# Shaping a minibinder against a DUF3846 domain-containing protein

The surface covered by the binder lay mainly along the C-terminal strands of the target, a DUF3846 domain-containing protein from Eubacteriales. These strands offered leucine, isoleucine and phenylalanine side chains for packing, and backbone groups for hydrogen bonding. All structures and binding effects described here were predicted by computation rather than measured.

Target sequence: MLVLMIEPGKAPRRLELSHSLEEMQKAVGGFIQILYPFGEPVALVCNEEGKLLGLPANRALRDESGAVYDIVCGTFFLCGAPPDSDTLGSLTEEQVSRYEQRFARPELFLNLGGHIICLADQ

Starting minibinder, 94 residues: MIRLYRQLRRRARRLSPERMQEIVRRISERDGLPYKVYAEPSSGDPNRVAPFGPDPRAALNAARYGGASEEDLERYRRLIRRFLESLLEELKKE

In silico complex, binder last:
Amino acid sequence: MLVLMIEPGKAPRRLELSHSLEEMQKAVGGFIQILYPFGEPVALVCNEEGKLLGLPANRALRDESGAVYDIVCGTFFLCGAPPDSDTLGSLTEEQVSRYEQRFARPELFLNLGGHIICLADQ
Amino acid sequence: MIRLYRQLRRRARRLSPERMQEIVRRISERDGLPYKVYAEPSSGDPNRVAPFGPDPRAALNAARYGGASEEDLERYRRLIRRFLESLLEELKKE
């Protein structure tokens, strides 16, 4: 399936990933967690223990107001999540283009006296 | 940069979350860069672990492990330093 792979400090990368659980787990470095943060049939697949394992902070998730409500740690990928199927699938070319732009700029995270600051490049 | 970070870390520990959010909003507008504060959960949810936010060294190491070039790392170092310098300037007004 066609996915977008997003690693800490890097722009998104197009990748053909097999549907196997083993390949998904290898991609994120452990057991997977599947999130649906986008309001469309696109899944975010990440390490379910990313924060506990201390994996590097990667990208912030923001609500519609722009407030940061979560931080994804470690490598994650985006894939298709057709609503009438219980399997993950490929992104469309249109989705790839949109999410490449959305995640194009790597983010930095800084702990400053207990305050977590999200910094992004222009 | 590490000495500036440590100085600001000490001062920031004394700031309320609301005060830090306001300061970061102002320097974000002044710098034209999208700085945001993620408030750590204080709800007591035992299954939610706030991410360890890195110091500048750990932030740059994360980018290096992700394959950032030396040019990218220098750009990230400048971003961190700009933020810290802007924060210092705001705190001097108090």

Each candidate was made from the incumbent, the best design up to that point. Mutations always refer to the binder.

## 1. L8Y and Y38D

Binder Leu8 grazed target Leu112. Binder Tyr38, in a strand, lay against target Val68, Tyr69, Asp70, Ile71 and Ile116, pairing backbones with the last.

The candidate was predicted to bind worse and was dropped. Tyr8 packed against and hydrogen-bonded to target Leu112, but the binder shifted and Asp38 kept only faint contacts. A short carboxylate probably suited this largely hydrophobic patch poorly.

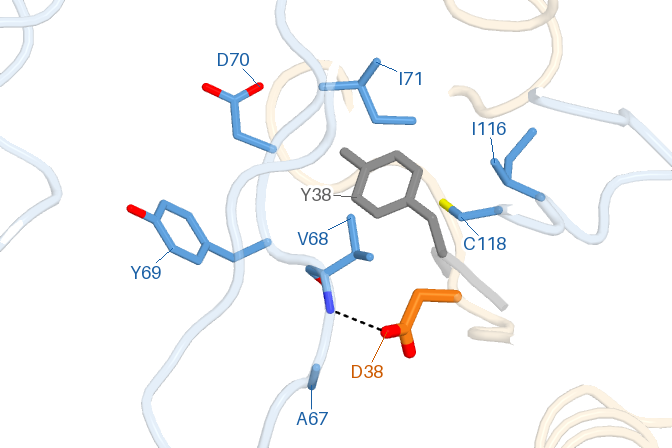
Y38D near target Val68, Ile71 and Ile116, with the old side chain gray, the new one orange and target residues blue. These views use one predicted model apiece and draw its polar contacts as dashes; the text goes by what most predictions agree on, which may be fewer bonds.

## 2. A12K and L87G

Binder Ala12, in the first helix, and Leu87, in the fourth, both touched target Leu112. The alanine's backbone also hydrogen-bonded to target His115.

The modelled interface deteriorated sharply, leaving no reliable placement of the binder. Lysine may have crowded the site, or glycine may have loosened its helix.

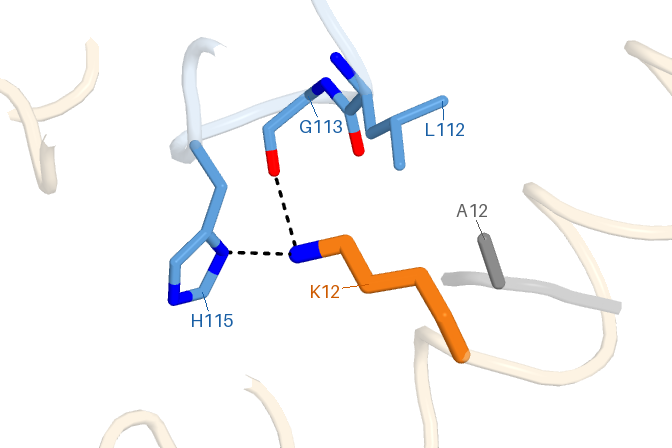
A12K beside target Leu112, Gly113 and His115.

## 3. L33W and Y38F

Binder loop residue Leu33 rested on target Gln122, while Tyr38 covered the patch around target Val68.

These mutations were predicted to impair binding. Phe38 kept much of the packing and reached target Phe109, and Trp33 hydrogen-bonded to the backbone of target Leu119. Target Asp121 switched its salt bridge from binder Arg75 to Lys36. The bulky indole may have rearranged the loop, though its effect was not isolated.

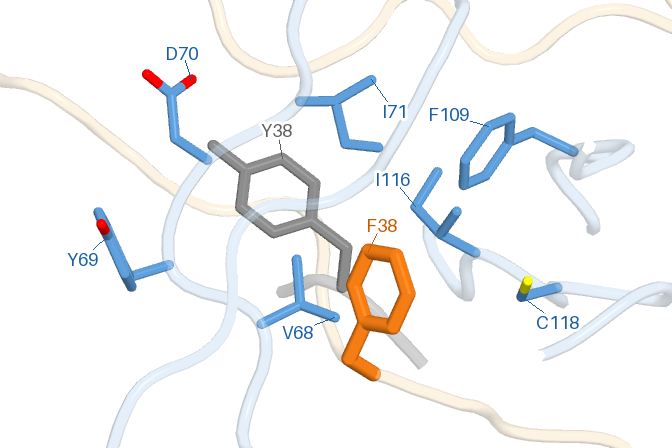
Y38F with target Val68, Ile71, Phe109 and Ile116.

## 4. G32N and P56F

The backbone of binder loop residue Gly32 hydrogen-bonded to target Gln122, and Pro56, in the third helix, touched target Leu110.

Predicted binding was essentially unchanged, so the incumbent stayed. Asn32 found no lasting partner and Phe56 only brushed Leu110. New packing of binder Phe52 against target Ala57 and Phe109 may have compensated.

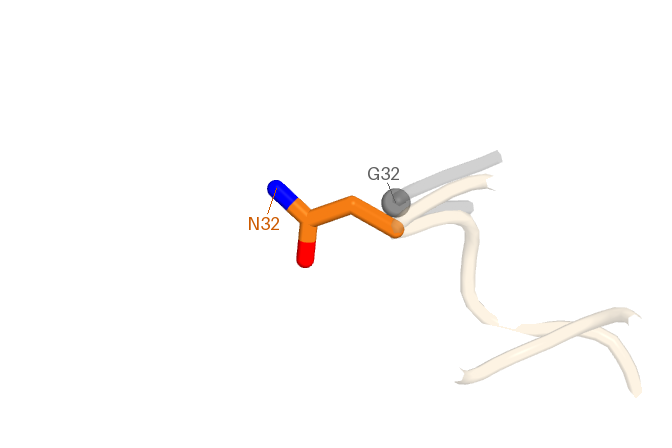
G32N, with no target residue near enough to draw.

## 5. L15V and F83W

Binder Leu15, in a loop, made a backbone hydrogen bond to target His115. Phe83, in the fourth helix, sat against target Leu110, Ile117 and Leu119.

This pair was predicted to bind far worse, and no dependable complex emerged. Tryptophan was perhaps too large for that hydrophobic cluster, although branched valine could also have distorted the loop.

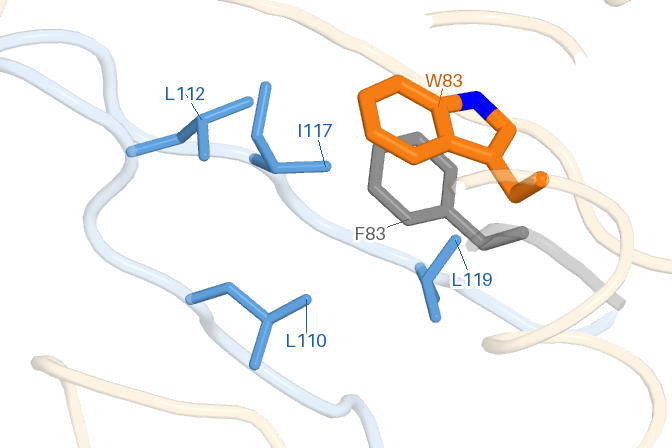
F83W among target Leu110, Leu112, Ile117 and Leu119.

## 6. Y35F and G66W

Binder loop residue Tyr35 leaned on target Leu119, while Gly66, in the third helix, skimmed target Pro8 and Lys10.

The modelled interface held about level, and neither mutation was kept. Phe35 preserved the Leu119 contact, suggesting that the hydroxyl was dispensable. Trp66 reached target Gly9, Pro106 and Glu107, but lost contacts with target Leu110 and Gln122 may have offset this.

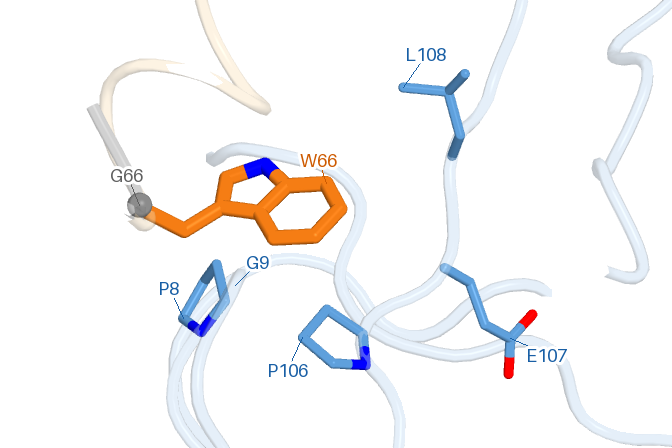
G66W near target Gly9, Pro106 and Glu107, with the old binder laid onto the new pose.

## 7. Y35D and Y38L

Both replaced binder tyrosines had hydrophobic partners: target Leu119 for Tyr35, and the patch around target Val68 for Tyr38.

The candidate was predicted to bind about as well as the incumbent, which remained. Asp35 still touched Leu119 and formed a salt bridge with target Arg62. Leu38 held target Val68, Ile71 and Ile116, so an aromatic ring seemed unnecessary there.

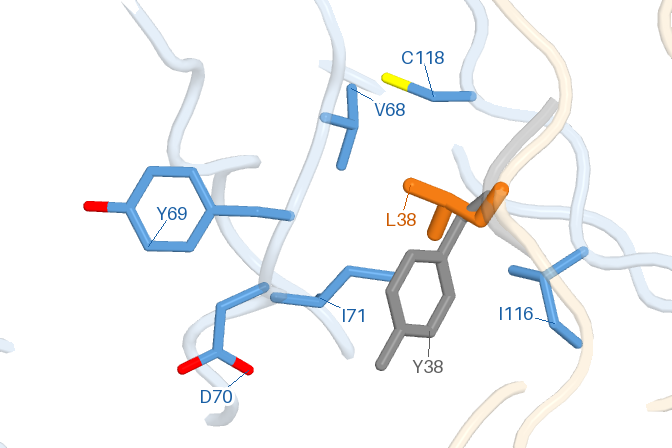
Y38L against target Val68, Ile71 and Ile116.

## 8. L33V and G66R

Binder Leu33 contacted target Gln122, and binder Gly66 lay just within reach of target Pro8 and Lys10.

The mutations were predicted to impair binding severely, and the binder could not be placed with confidence. Repulsion between arginine and Lys10, or poorer loop packing by valine, might have been responsible.

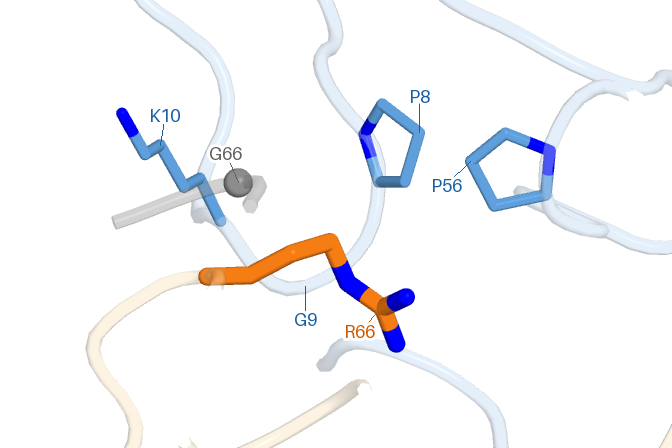
G66R near target Pro8, Gly9 and Lys10.

## 9. Y38R and G53A

Binder Tyr38 spanned target Val68 through Ile71, along with Ile116. Binder loop residue Gly53 lightly touched target Asn111 and Ile116.

The modelled interface improved, and this candidate became the incumbent. Arg38 retained packing with Val68, Ile71 and Ile116, presumably through its aliphatic stem, and kept the backbone pairing. Ala53 only grazed Asn111, while binder Val37 gained target Ile117. Arginine may have suited nearby target Asp70, or alanine may have stiffened the loop; the contacts did not settle which mattered.

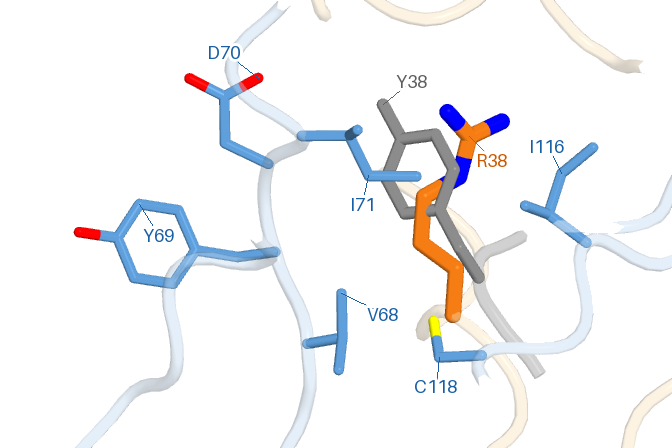
Y38R with target Val68, Asp70, Ile71 and Ile116.

## 10. M20L and L79E

Binder Met20, in the second helix, lay on target His115 and Ile117. Leu79, in the fourth, touched target Leu119, Ala120 and Asp121.

The candidate was predicted to bind much worse than the new incumbent and had no trustworthy pose. Glutamate probably brought an unfavorable charge toward Asp121, although losing methionine may have contributed.

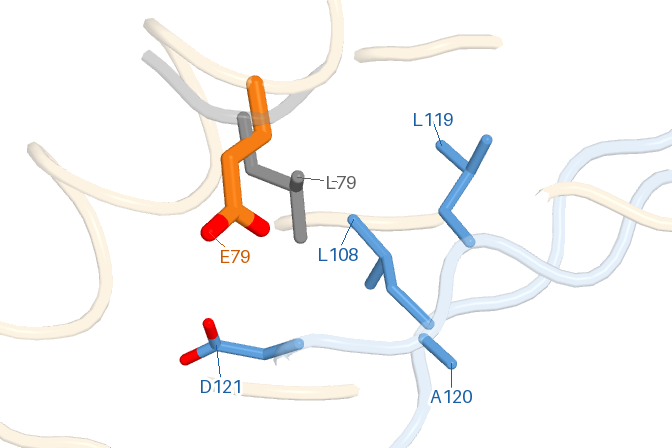
L79E beside target Leu108, Leu119, Ala120 and Asp121.

## 11. R13L and L87I

Both helical binder residues made marginal contacts, Arg13 with target Gly113 and Leu87 with target Leu112.

Together the mutations were predicted to impair binding. Leu13 settled against Gly113, but Ile87 had no steady partner, and binder Leu79 lost target Ala120. The small gain at the rim apparently failed to cover losses elsewhere.

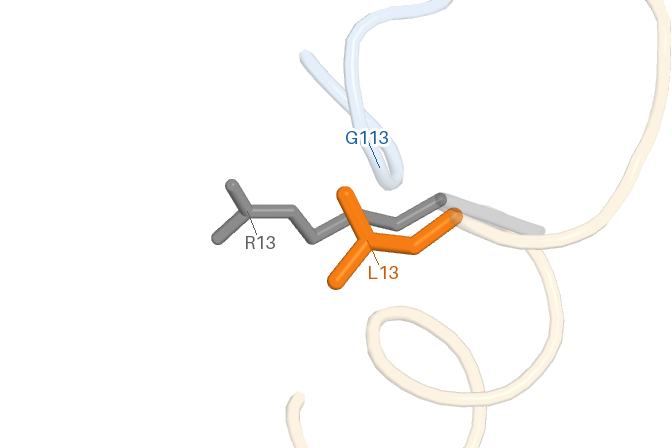
R13L next to target Gly113.

## 12. R9M and F83Y

Binder Arg9, in the first helix, shared target Leu112 with binder Phe83, which also contacted target Ile117 and Leu119.

A large deterioration of the modelled interface followed, with no credible bound arrangement. Burying a hydroxyl may have been costly. Like tryptophan, tyrosine added size and polarity at position 83, though neither was tested alone.

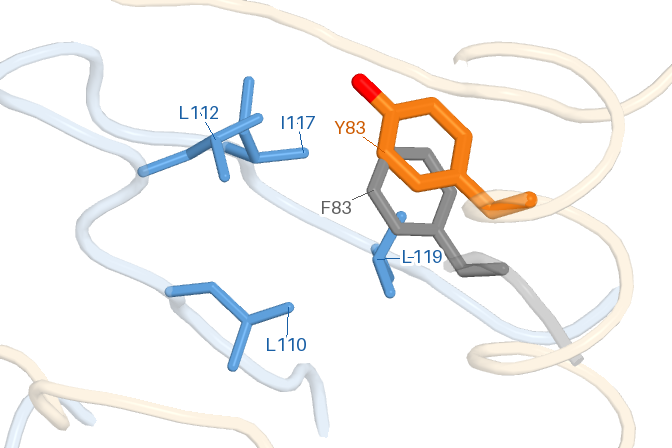
F83Y among target Leu110, Leu112, Ile117 and Leu119.

## 13. A39V and L79E

Binder strand residue Ala39 paired backbones with target Val68, and binder Leu79 covered target Leu119 through Asp121.

This design was predicted to bind far worse. Val39 lost the backbone bond and merely brushed target Gly114 and His115. Glu79 sat close to the like-charged Asp121, supporting repulsion as an explanation for both candidates carrying L79E.

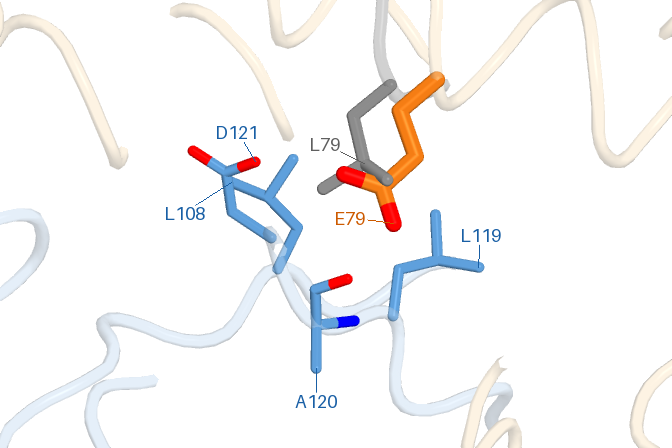
L79E with target Leu119, Ala120 and Asp121.

## 14. P34L and D55N

In the binder's loops, Pro34 rested against target Ala120 and Gln122, and Asp55 grazed target Leu110.

The modelled interface deteriorated. Asn55 remained peripheral, and Leu34 made only glancing contacts. Binder Arg38 lost its packing with target Ile116, and binder Ala39 its bond to target Val68. Proline's rigidity may have helped align the adjoining strand.

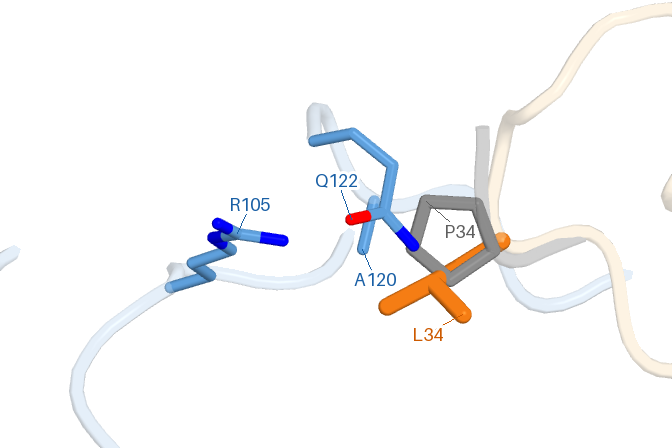
P34L near target Arg105, Ala120 and Gln122.

## 15. M20Y and R38D

Binder Met20 touched target His115 and Ile117, while binder Arg38 lay across target Val68, Ile71 and Ile116.

The pair was predicted to impair binding greatly, leaving the binder's position uncertain. Aspartate again removed a long packing surface and put negative charge near target Asp70, a plausible penalty. Tyrosine may also have crowded His115.

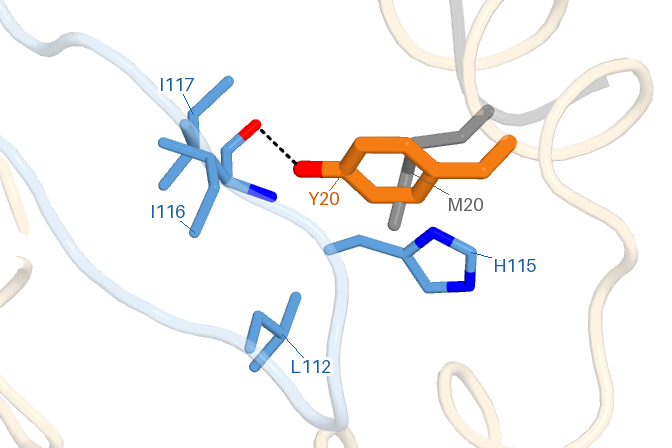
M20Y beside target Leu112, His115, Ile116 and Ile117.

## 16. M20I and D55G

Binder Met20 bridged target His115 and Ile117, whereas binder Asp55 scarcely met target Leu110.

The candidate was predicted to bind worse. Ile20 held His115 but not Ile117, and Gly55 stayed marginal. Methionine's long, flexible chain may have fitted best at position 20, though glycine could also have loosened its loop.

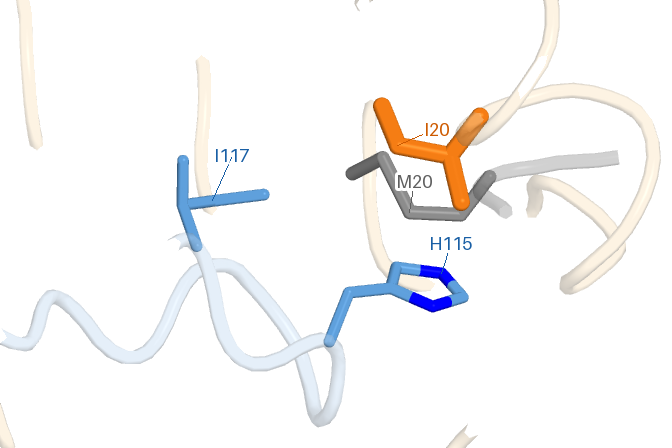
M20I with target His115 and Ile117.

## 17. A53V and A59L

Binder Ala53 only brushed target Asn111. Ala59, in the third helix, made faint contact with target Leu108, Phe109 and Leu110.

These mutations were predicted to improve binding, and both entered the incumbent. Val53 nestled against target Phe109, Leu110, Asn111 and Ile116, while Leu59 packed against Leu108. Binder Val49 and Phe52 also gained target Leu52 and Gly54, respectively. Larger hydrophobic side chains probably filled space that the alanines had left open, though their separate contributions were unknown.

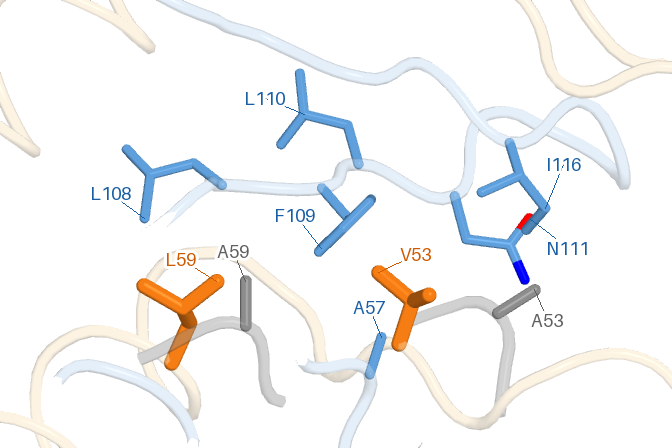
A53V and A59L with target Leu108, Phe109, Leu110, Asn111 and Ile116.

## 18. P54M and L79R

Binder loop residue Pro54 had no persistent target contact, while binder Leu79 touched target Leu108, Leu119, Ala120 and Asp121.

The modelled interface deteriorated severely, so the incumbent stood. Met54 gained target Phe109 and Leu110 and a backbone bond with Asn111. Arg79, however, left leucine's partners to pack against and hydrogen-bond to target Gln122. With both charges faring badly at position 79, lost hydrophobic packing seemed a better explanation than repulsion alone.

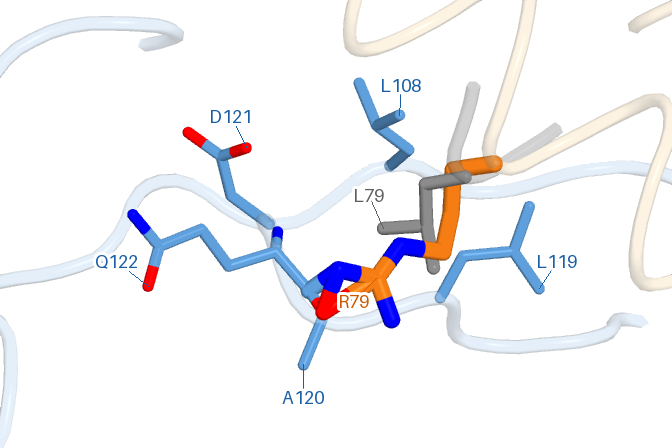
L79R near target Leu108, Leu119, Asp121 and Gln122.

## The final design and what the target wants

Candidate 17 was best overall. It carried Y38R, G53V (by way of alanine) and A59L, and was predicted to bind far better than the starting design.

Final sequence: MIRLYRQLRRRARRLSPERMQEIVRRISERDGLPYKVRAEPSSGDPNRVAPFVPDPRALLNAARYGGASEEDLERYRRLIRRFLESLLEELKKE

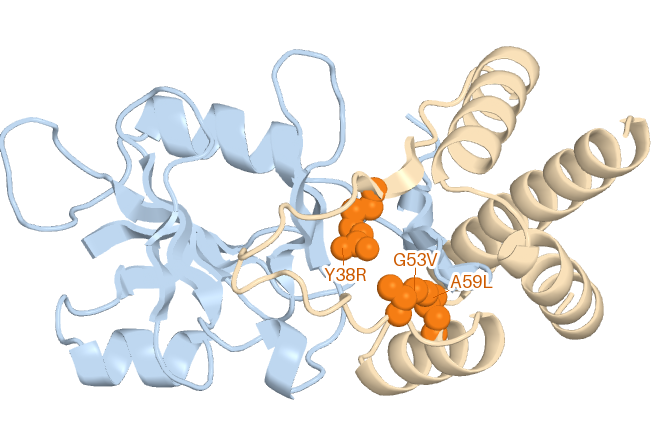
The final complex, with the target pale blue, the binder pale orange and side chains that differ from the start as orange spheres.

The predictions favored a binder strand whose Lys36, Arg38 and Ala39 paired backbones with target Cys118, Ile116 and Val68. Position 38 suited a side chain with enough nonpolar surface to cover target Val68, Ile71 and Ile116, as arginine, tyrosine and leucine did.

Around that strand, they favored well-fitted hydrophobic residues: binder Val53 and Leu59 against target Leu108 through Asn111, Met20 against target His115 and Ile117, Leu79 against target Leu108 and Leu119, and Phe83 against target Leu110, Ile117 and Leu119. They also favored keeping binder Leu33 and Pro34, and the first helix's contacts with target Leu112.

The predictions argued against aspartate at binder position 38, either charge at 79, larger or more polar rings at 83, and replacing Met20. Because mutations always came in pairs, these preferences remained inferences, firmest where several candidates agreed.